Fitting a small helical binder to the strand face of an Hcp protein

The target is the type VI secretion system tube protein Hcp from Bacteroidota, a family whose members stack as rings to form the tube of a bacterial injection machine. The site is a difficult mixture. Strands present broad aromatic side chains, among them Y105, W140, Y142 and Y157, but between them lie polar groups such as T55, S154 and Q155, and exposed backbone that can hydrogen bond. A binder must cover the greasy rings without burying polar groups that have no partner. The binder here is a 72-residue minibinder that meets the site with helix 1 and helix 3. Nothing described here was made or tested in a laboratory: the structures and the effects on binding are all computed.

Target sequence: MRTFIFILLSVPSFLFSQTSAVFIKLTDAKGTPVNGDVVTRGFEKSIRALTLSNTGKNNTQLNFTMPVTGAGAALKSAMAGNEQLLNATVFVMVNGMNGTLQTSYTIKMERISVVSCSESMGCNNAMTTAVTLQATRIGWTYYTTDRAGNTTVSQKYGFDAATGKPWTNF

Starting binder sequence: DDAQIVQNLVHQAVALGQQAERSDDLAEIRRLRRQFRRARREAKKHEDDNHAMRLFMREIERKIEKRIAANQ

In the starting model, the binder's helix 1 ran across the target's Y105, W140 and Y142. H11 lay against Y105 and Y142 and hydrogen bonded to Y142, while Q7 covered W140. Helix 3 brought A52, M53 and F56 to Y157, with F56 also reaching Y142, Q155 and K156. K63 hydrogen bonded to the backbone of S154. Each round below made one edit to the template, the best design so far.

Round 1 made the edit A52P in helix 3. A52 was a small contact, resting on the target's Y157 and P166. The result was a predicted loss, and the template stayed as it was. The model gave no dependable placement for P52, so its contacts cannot be described. Proline is bulkier than alanine and restricts the backbone, and either property may have disturbed the fit.

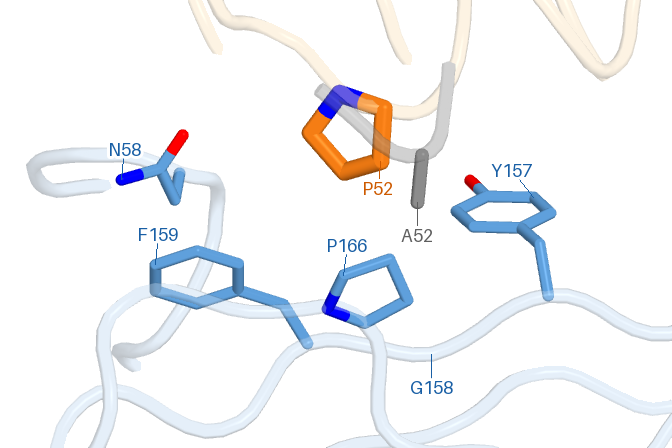
A52P in close-up, with the old side chain in gray, the new one in orange, and target residues including Y157, F159 and P166 in blue. In every panel, a dashed line is a polar contact in that particular model; the description keeps to bonds found in a majority of the models.

Round 2 turned to helix 1 with Q4N. The side chain of Q4 lay along the target's S53 and hydrogen bonded to the backbone of N54. Shortening it brought a predicted loss, so Q4 was kept. N4 had no reliable modelled position. Asparagine carries the same amide on a shorter arm, which probably made the old contacts harder to keep.

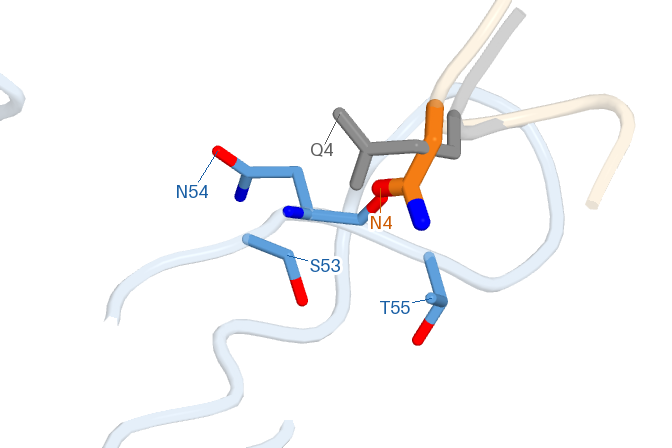
Close-up of Q4N beside the target's S53, N54 and T55.

Round 3 tried D1E, in the loop at the start of the chain. D1 only grazed the target's T55. The edit kept the negative charge and lengthened the side chain, and again there was a predicted loss; D1 stayed. The pose of E1 was uncertain, and so slight an earlier contact does not explain the result.

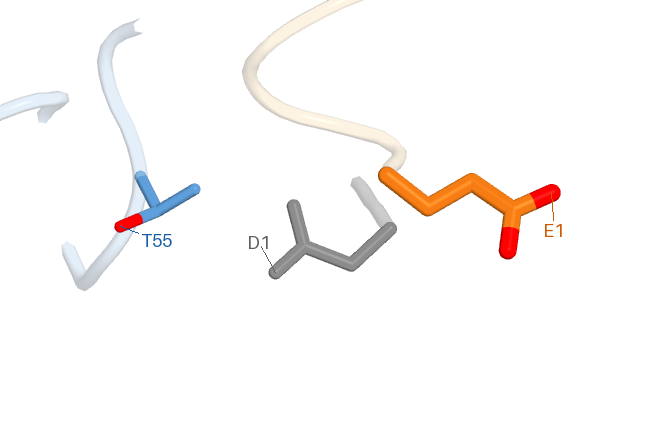
Close-up of D1E near the target's T55.

In round 4 the edit was A3V, in helix 1, where the small A3 sat against the target's T55. Valine offers more nonpolar surface but also takes more room. The outcome was a predicted loss, and A3 remained. No trustworthy arrangement emerged for V3; the likeliest reason is that the added bulk did not fit.

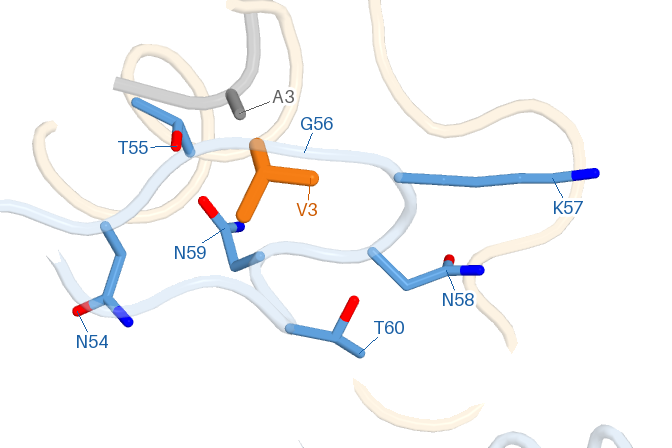
A3V laid onto the earlier design's pose, with target residues including T55, G56 and N59.

Round 5 changed V14T, further along helix 1. V14 pressed against the ring of the target's Y142. Threonine is close to valine in size but exchanges a methyl for a hydroxyl. That exchange gave a predicted loss, so V14 was retained. The model could not place T14 securely. Since size hardly changed, the added polarity against an aromatic ring is the probable cause.

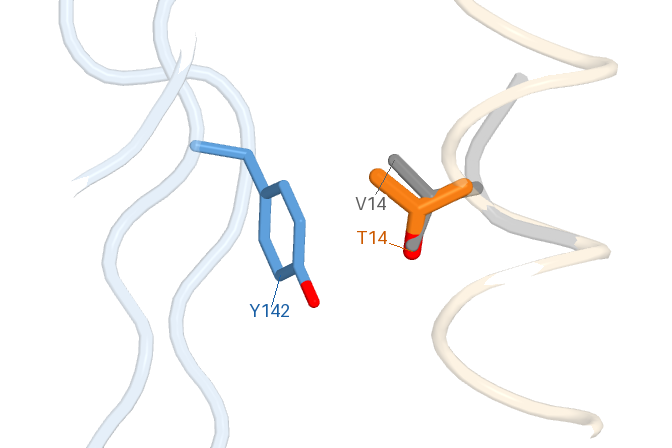
Close-up of V14T and the target's Y142.

Round 6 brought Q18N, also in helix 1. Q18 brushed the target's Y142, Y143 and S154 without a firm hold on any of them. This time there was a predicted gain, and N18 entered the template. N18 hydrogen bonded to S154. Elsewhere, the binder's D24 formed a salt bridge with the target's R147, although the binder's R67 also came near that like-charged residue. The shorter amide probably suited S154 better, but the D24 contact may have contributed too.

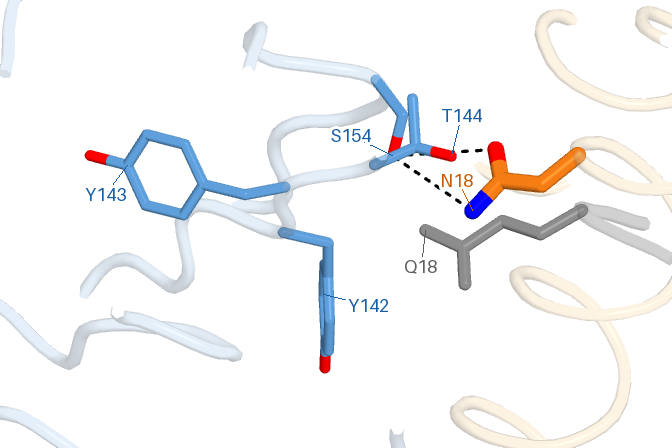
Close-up of Q18N with the target's Y142, Y143, T144 and S154.

Round 7 tested A52P again, now on the template carrying N18. A52 still rested on the target's Y157 and P166. The predicted loss was large, and A52 stayed. Once more P52 had no dependable pose, which fits the earlier inference that proline's bulk or stiffness is poorly accommodated here.

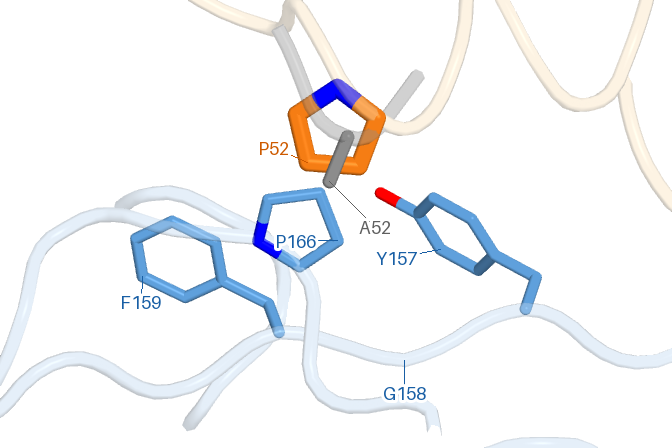
Close-up of A52P in round 7, with the target's Y157, G158, F159 and P166.

Round 8 moved one residue back, to the loop before helix 3, with H51P. H51 lay against the target's P166. The edit produced a large predicted gain, and P51 joined N18 in the template. P51 itself touched G164 and P166 only lightly, while its neighbor A52 gained a contact with F159. Proline is less polar than histidine, which may suit this nonpolar corner, though such light contacts do not fully account for the size of the gain.

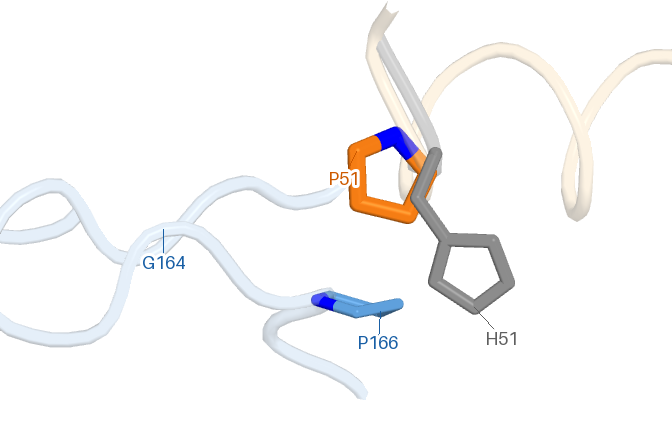
Close-up of H51P at the target's G164 and P166.

Round 9 came back to position 3 with A3Y, placing a large aromatic ring where A3 met the target's T55. A large predicted loss followed, and A3 was kept. Y3 could not be positioned with any certainty. Tyrosine is far larger than alanine, so crowding is again the simplest inference.

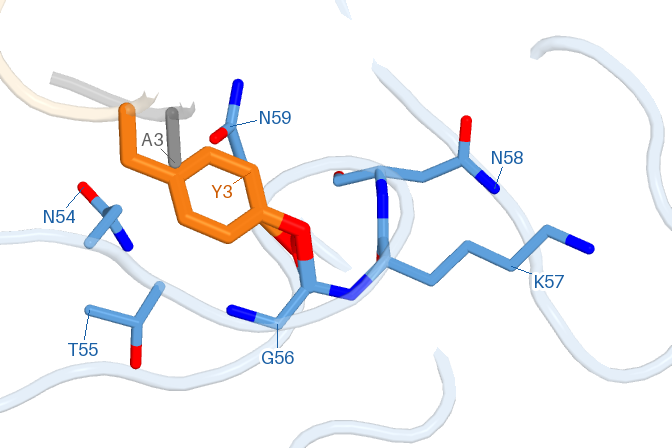
Close-up of A3Y among target residues including N54, T55 and N59.

In round 10 the edit was M53Q, in helix 3. M53 covered part of the target's Y157 with a flexible, nonpolar side chain. Glutamine is similar in length but ends in a polar amide. The change cost a great deal in the prediction, a large loss, and M53 remained. The model was unsure where Q53 would lie; the amide was probably a poor replacement for a nonpolar group against the ring.

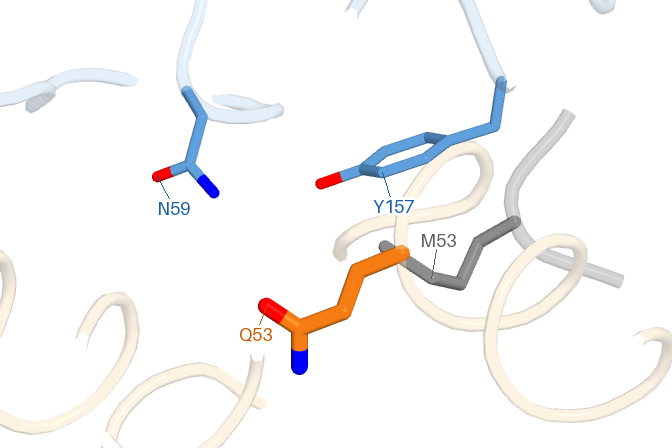
Close-up of M53Q with the target's N59 and Y157.

Round 11 made N18H, replacing the residue that hydrogen bonded to the target's S154. Histidine can also hydrogen bond, but through a bulkier ring. A large predicted loss resulted, and N18 stayed. H18 showed no settled pose. Together with the weaker Q18, this suggests that the position favors a short amide over a longer or bulkier polar group.

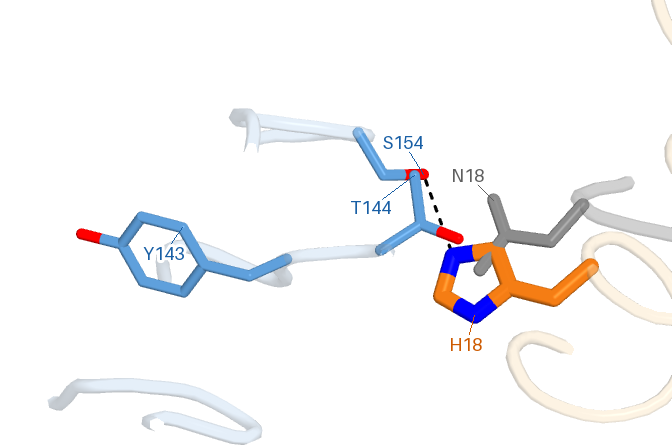
Close-up of N18H near the target's Y143, T144 and S154.

Round 12 replaced the loop proline with serine: P51S. P51 had light contact with the target's G164 and P166. The prediction was a large loss, so P51 was kept. S51 still skimmed G164 and P166, and K165 as well, but A52 lost its contact with F159. Serine, like histidine before it, is more polar than proline, which may be why both were less favorable.

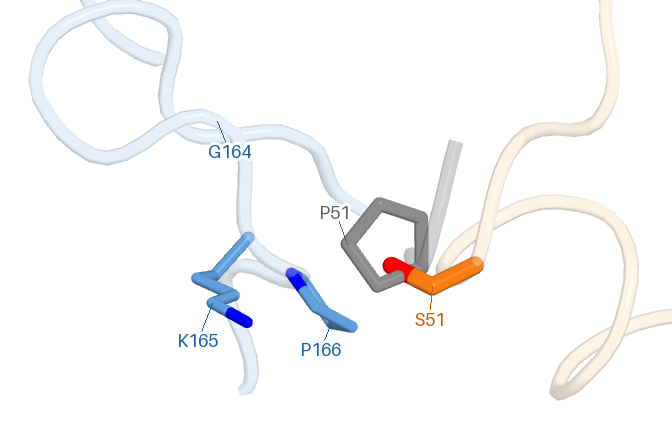
Close-up of P51S along the target's G164, K165 and P166.

Round 13 introduced G17L in helix 1. G17 has no side chain beyond hydrogen and made no lasting contact with the target. Leucine gave a large predicted gain, and L17 was carried forward with N18 and P51. L17 lay against Q155, and the whole binder shifted. V10 now met Y157, A15 met F14 and P51 met F159, while A52 gave up F159 and F56 gave up Y142. The new nonpolar surface probably helped, but its direct contact cannot be separated from the shift.

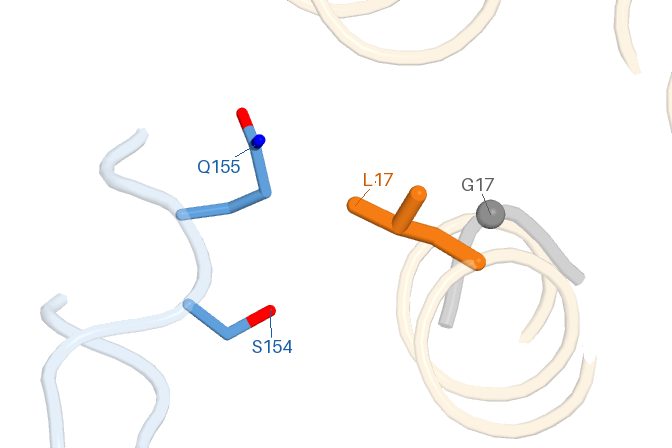
Close-up of G17L beside the target's S154 and Q155.

Round 14 tried F56M in helix 3. In the shifted pose, F56 spread over the target's Q155, K156 and Y157. Methionine is also nonpolar, but slimmer and without a ring. The predicted loss was large, and F56 stayed. M56 kept Y157 but no longer covered Q155 or K156, so the broad aromatic ring seems to matter here, beyond nonpolar character alone.

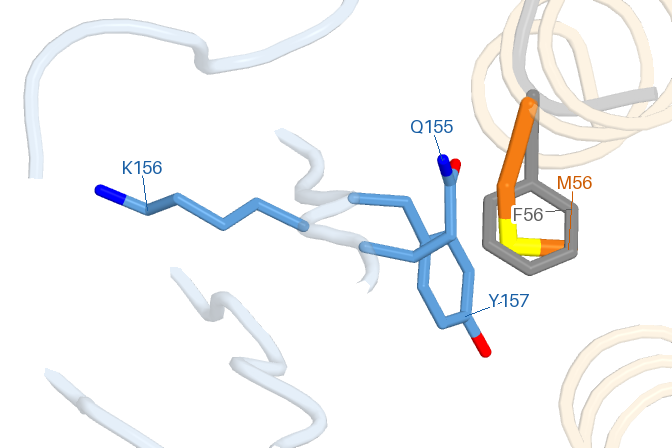
Close-up of F56M over the target's Q155, K156 and Y157.

Round 15 put leucine at position 3: A3L. A3 rested on the target's T55, and its backbone now hydrogen bonded to N59. The result was another large predicted loss, leaving A3 in place. L3 had no dependable pose. Valine, tyrosine and leucine all fared worse than alanine, which points to limited space.

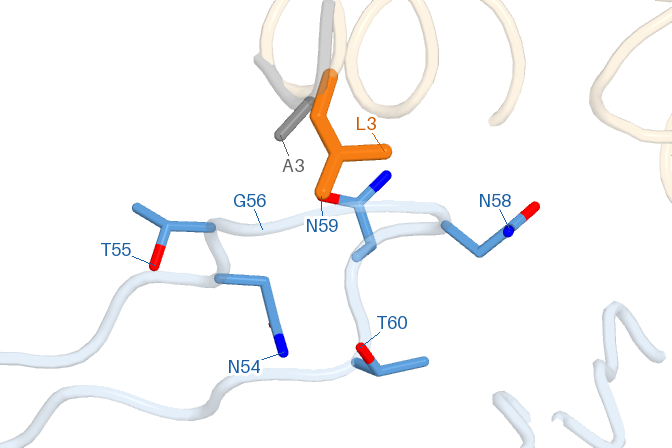
A3L laid onto the earlier design's pose, with target residues including T55, G56 and N59.

Round 16 changed A15S in helix 1, where A15 touched the target's F14. Serine is nearly as small, but polar. The prediction was essentially level, and the template kept A15. S15 made no lasting contact with the target, so the touch on F14 seems to contribute little.

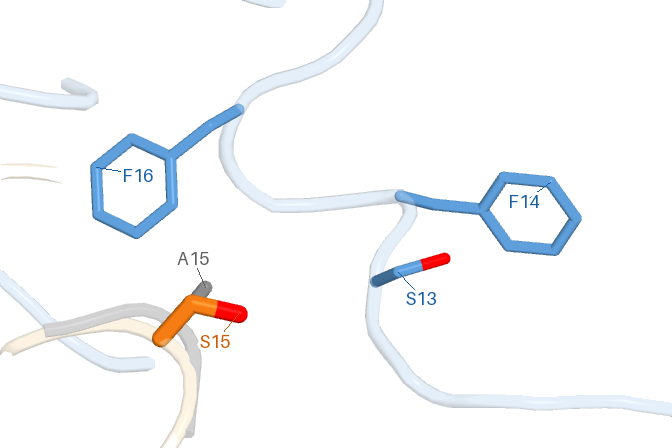
Close-up of A15S near the target's S13, F14 and F16.

Round 17 made R67K in helix 3. R67 had no steady contact with the target in the current pose. Exchanging one positive side chain for another left the prediction practically unchanged, and R67 stayed. K67 found no steady partner either, and A15 lost its touch on F14. The preserved charge and the lack of contact are both consistent with a neutral result.

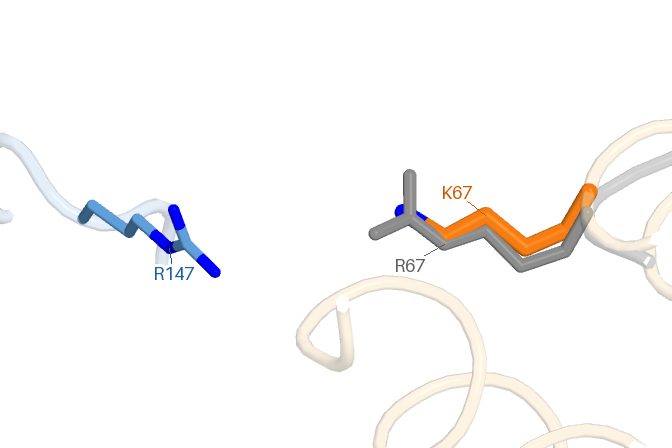
Close-up of R67K and the target's R147.

The best design was therefore the template from round 13, which differs from the start by G17L, Q18N and H51P. Its predicted gain over the start is large.

Final binder sequence: DDAQIVQNLVHQAVALLNQAERSDDLAEIRRLRRQFRRARREAKKHEDDNPAMRLFMREIERKIEKRIAANQ

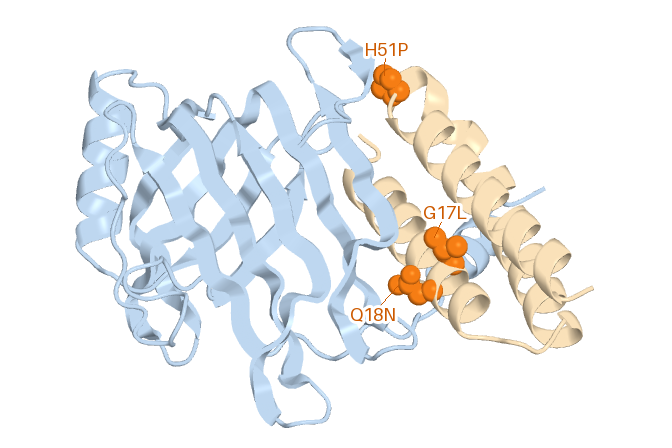
The whole final complex, with the target in pale blue, the binder in pale orange, and the side chains that differ from the start as orange spheres.

For this target, the predictions favor a nonpolar core with a few well-placed polar contacts. V14 and M53 should stay nonpolar against Y142 and Y157, where threonine and glutamine fared worse. Position 56 favors a broad aromatic ring over Q155, K156 and Y157. Positions 3 and 52 favor alanine: every larger residue tried at 3 lost, as did proline at 52 in both attempts. Position 17 favors leucine over glycine, though the accompanying shift blurs the reason.

The polar positions look just as particular. Position 18 favors asparagine, which reaches S154, over glutamine or histidine. Q4 is preferred to its shorter relative, and D1 to its longer one, although the reason at D1 is unclear. At 51, proline is favored over histidine and serine. H11, D24 and K63 make polar contacts in the final model with Y142, R147 and the backbone of S154; they were never varied, so keeping them is a reasonable precaution, not a tested lesson. Positions 15 and 67 appear tolerant of the single, conservative edits tried. The main things to avoid are extra bulk at position 3, polar replacements against the tyrosines at 14 and 53, and the loss of the ring at 56.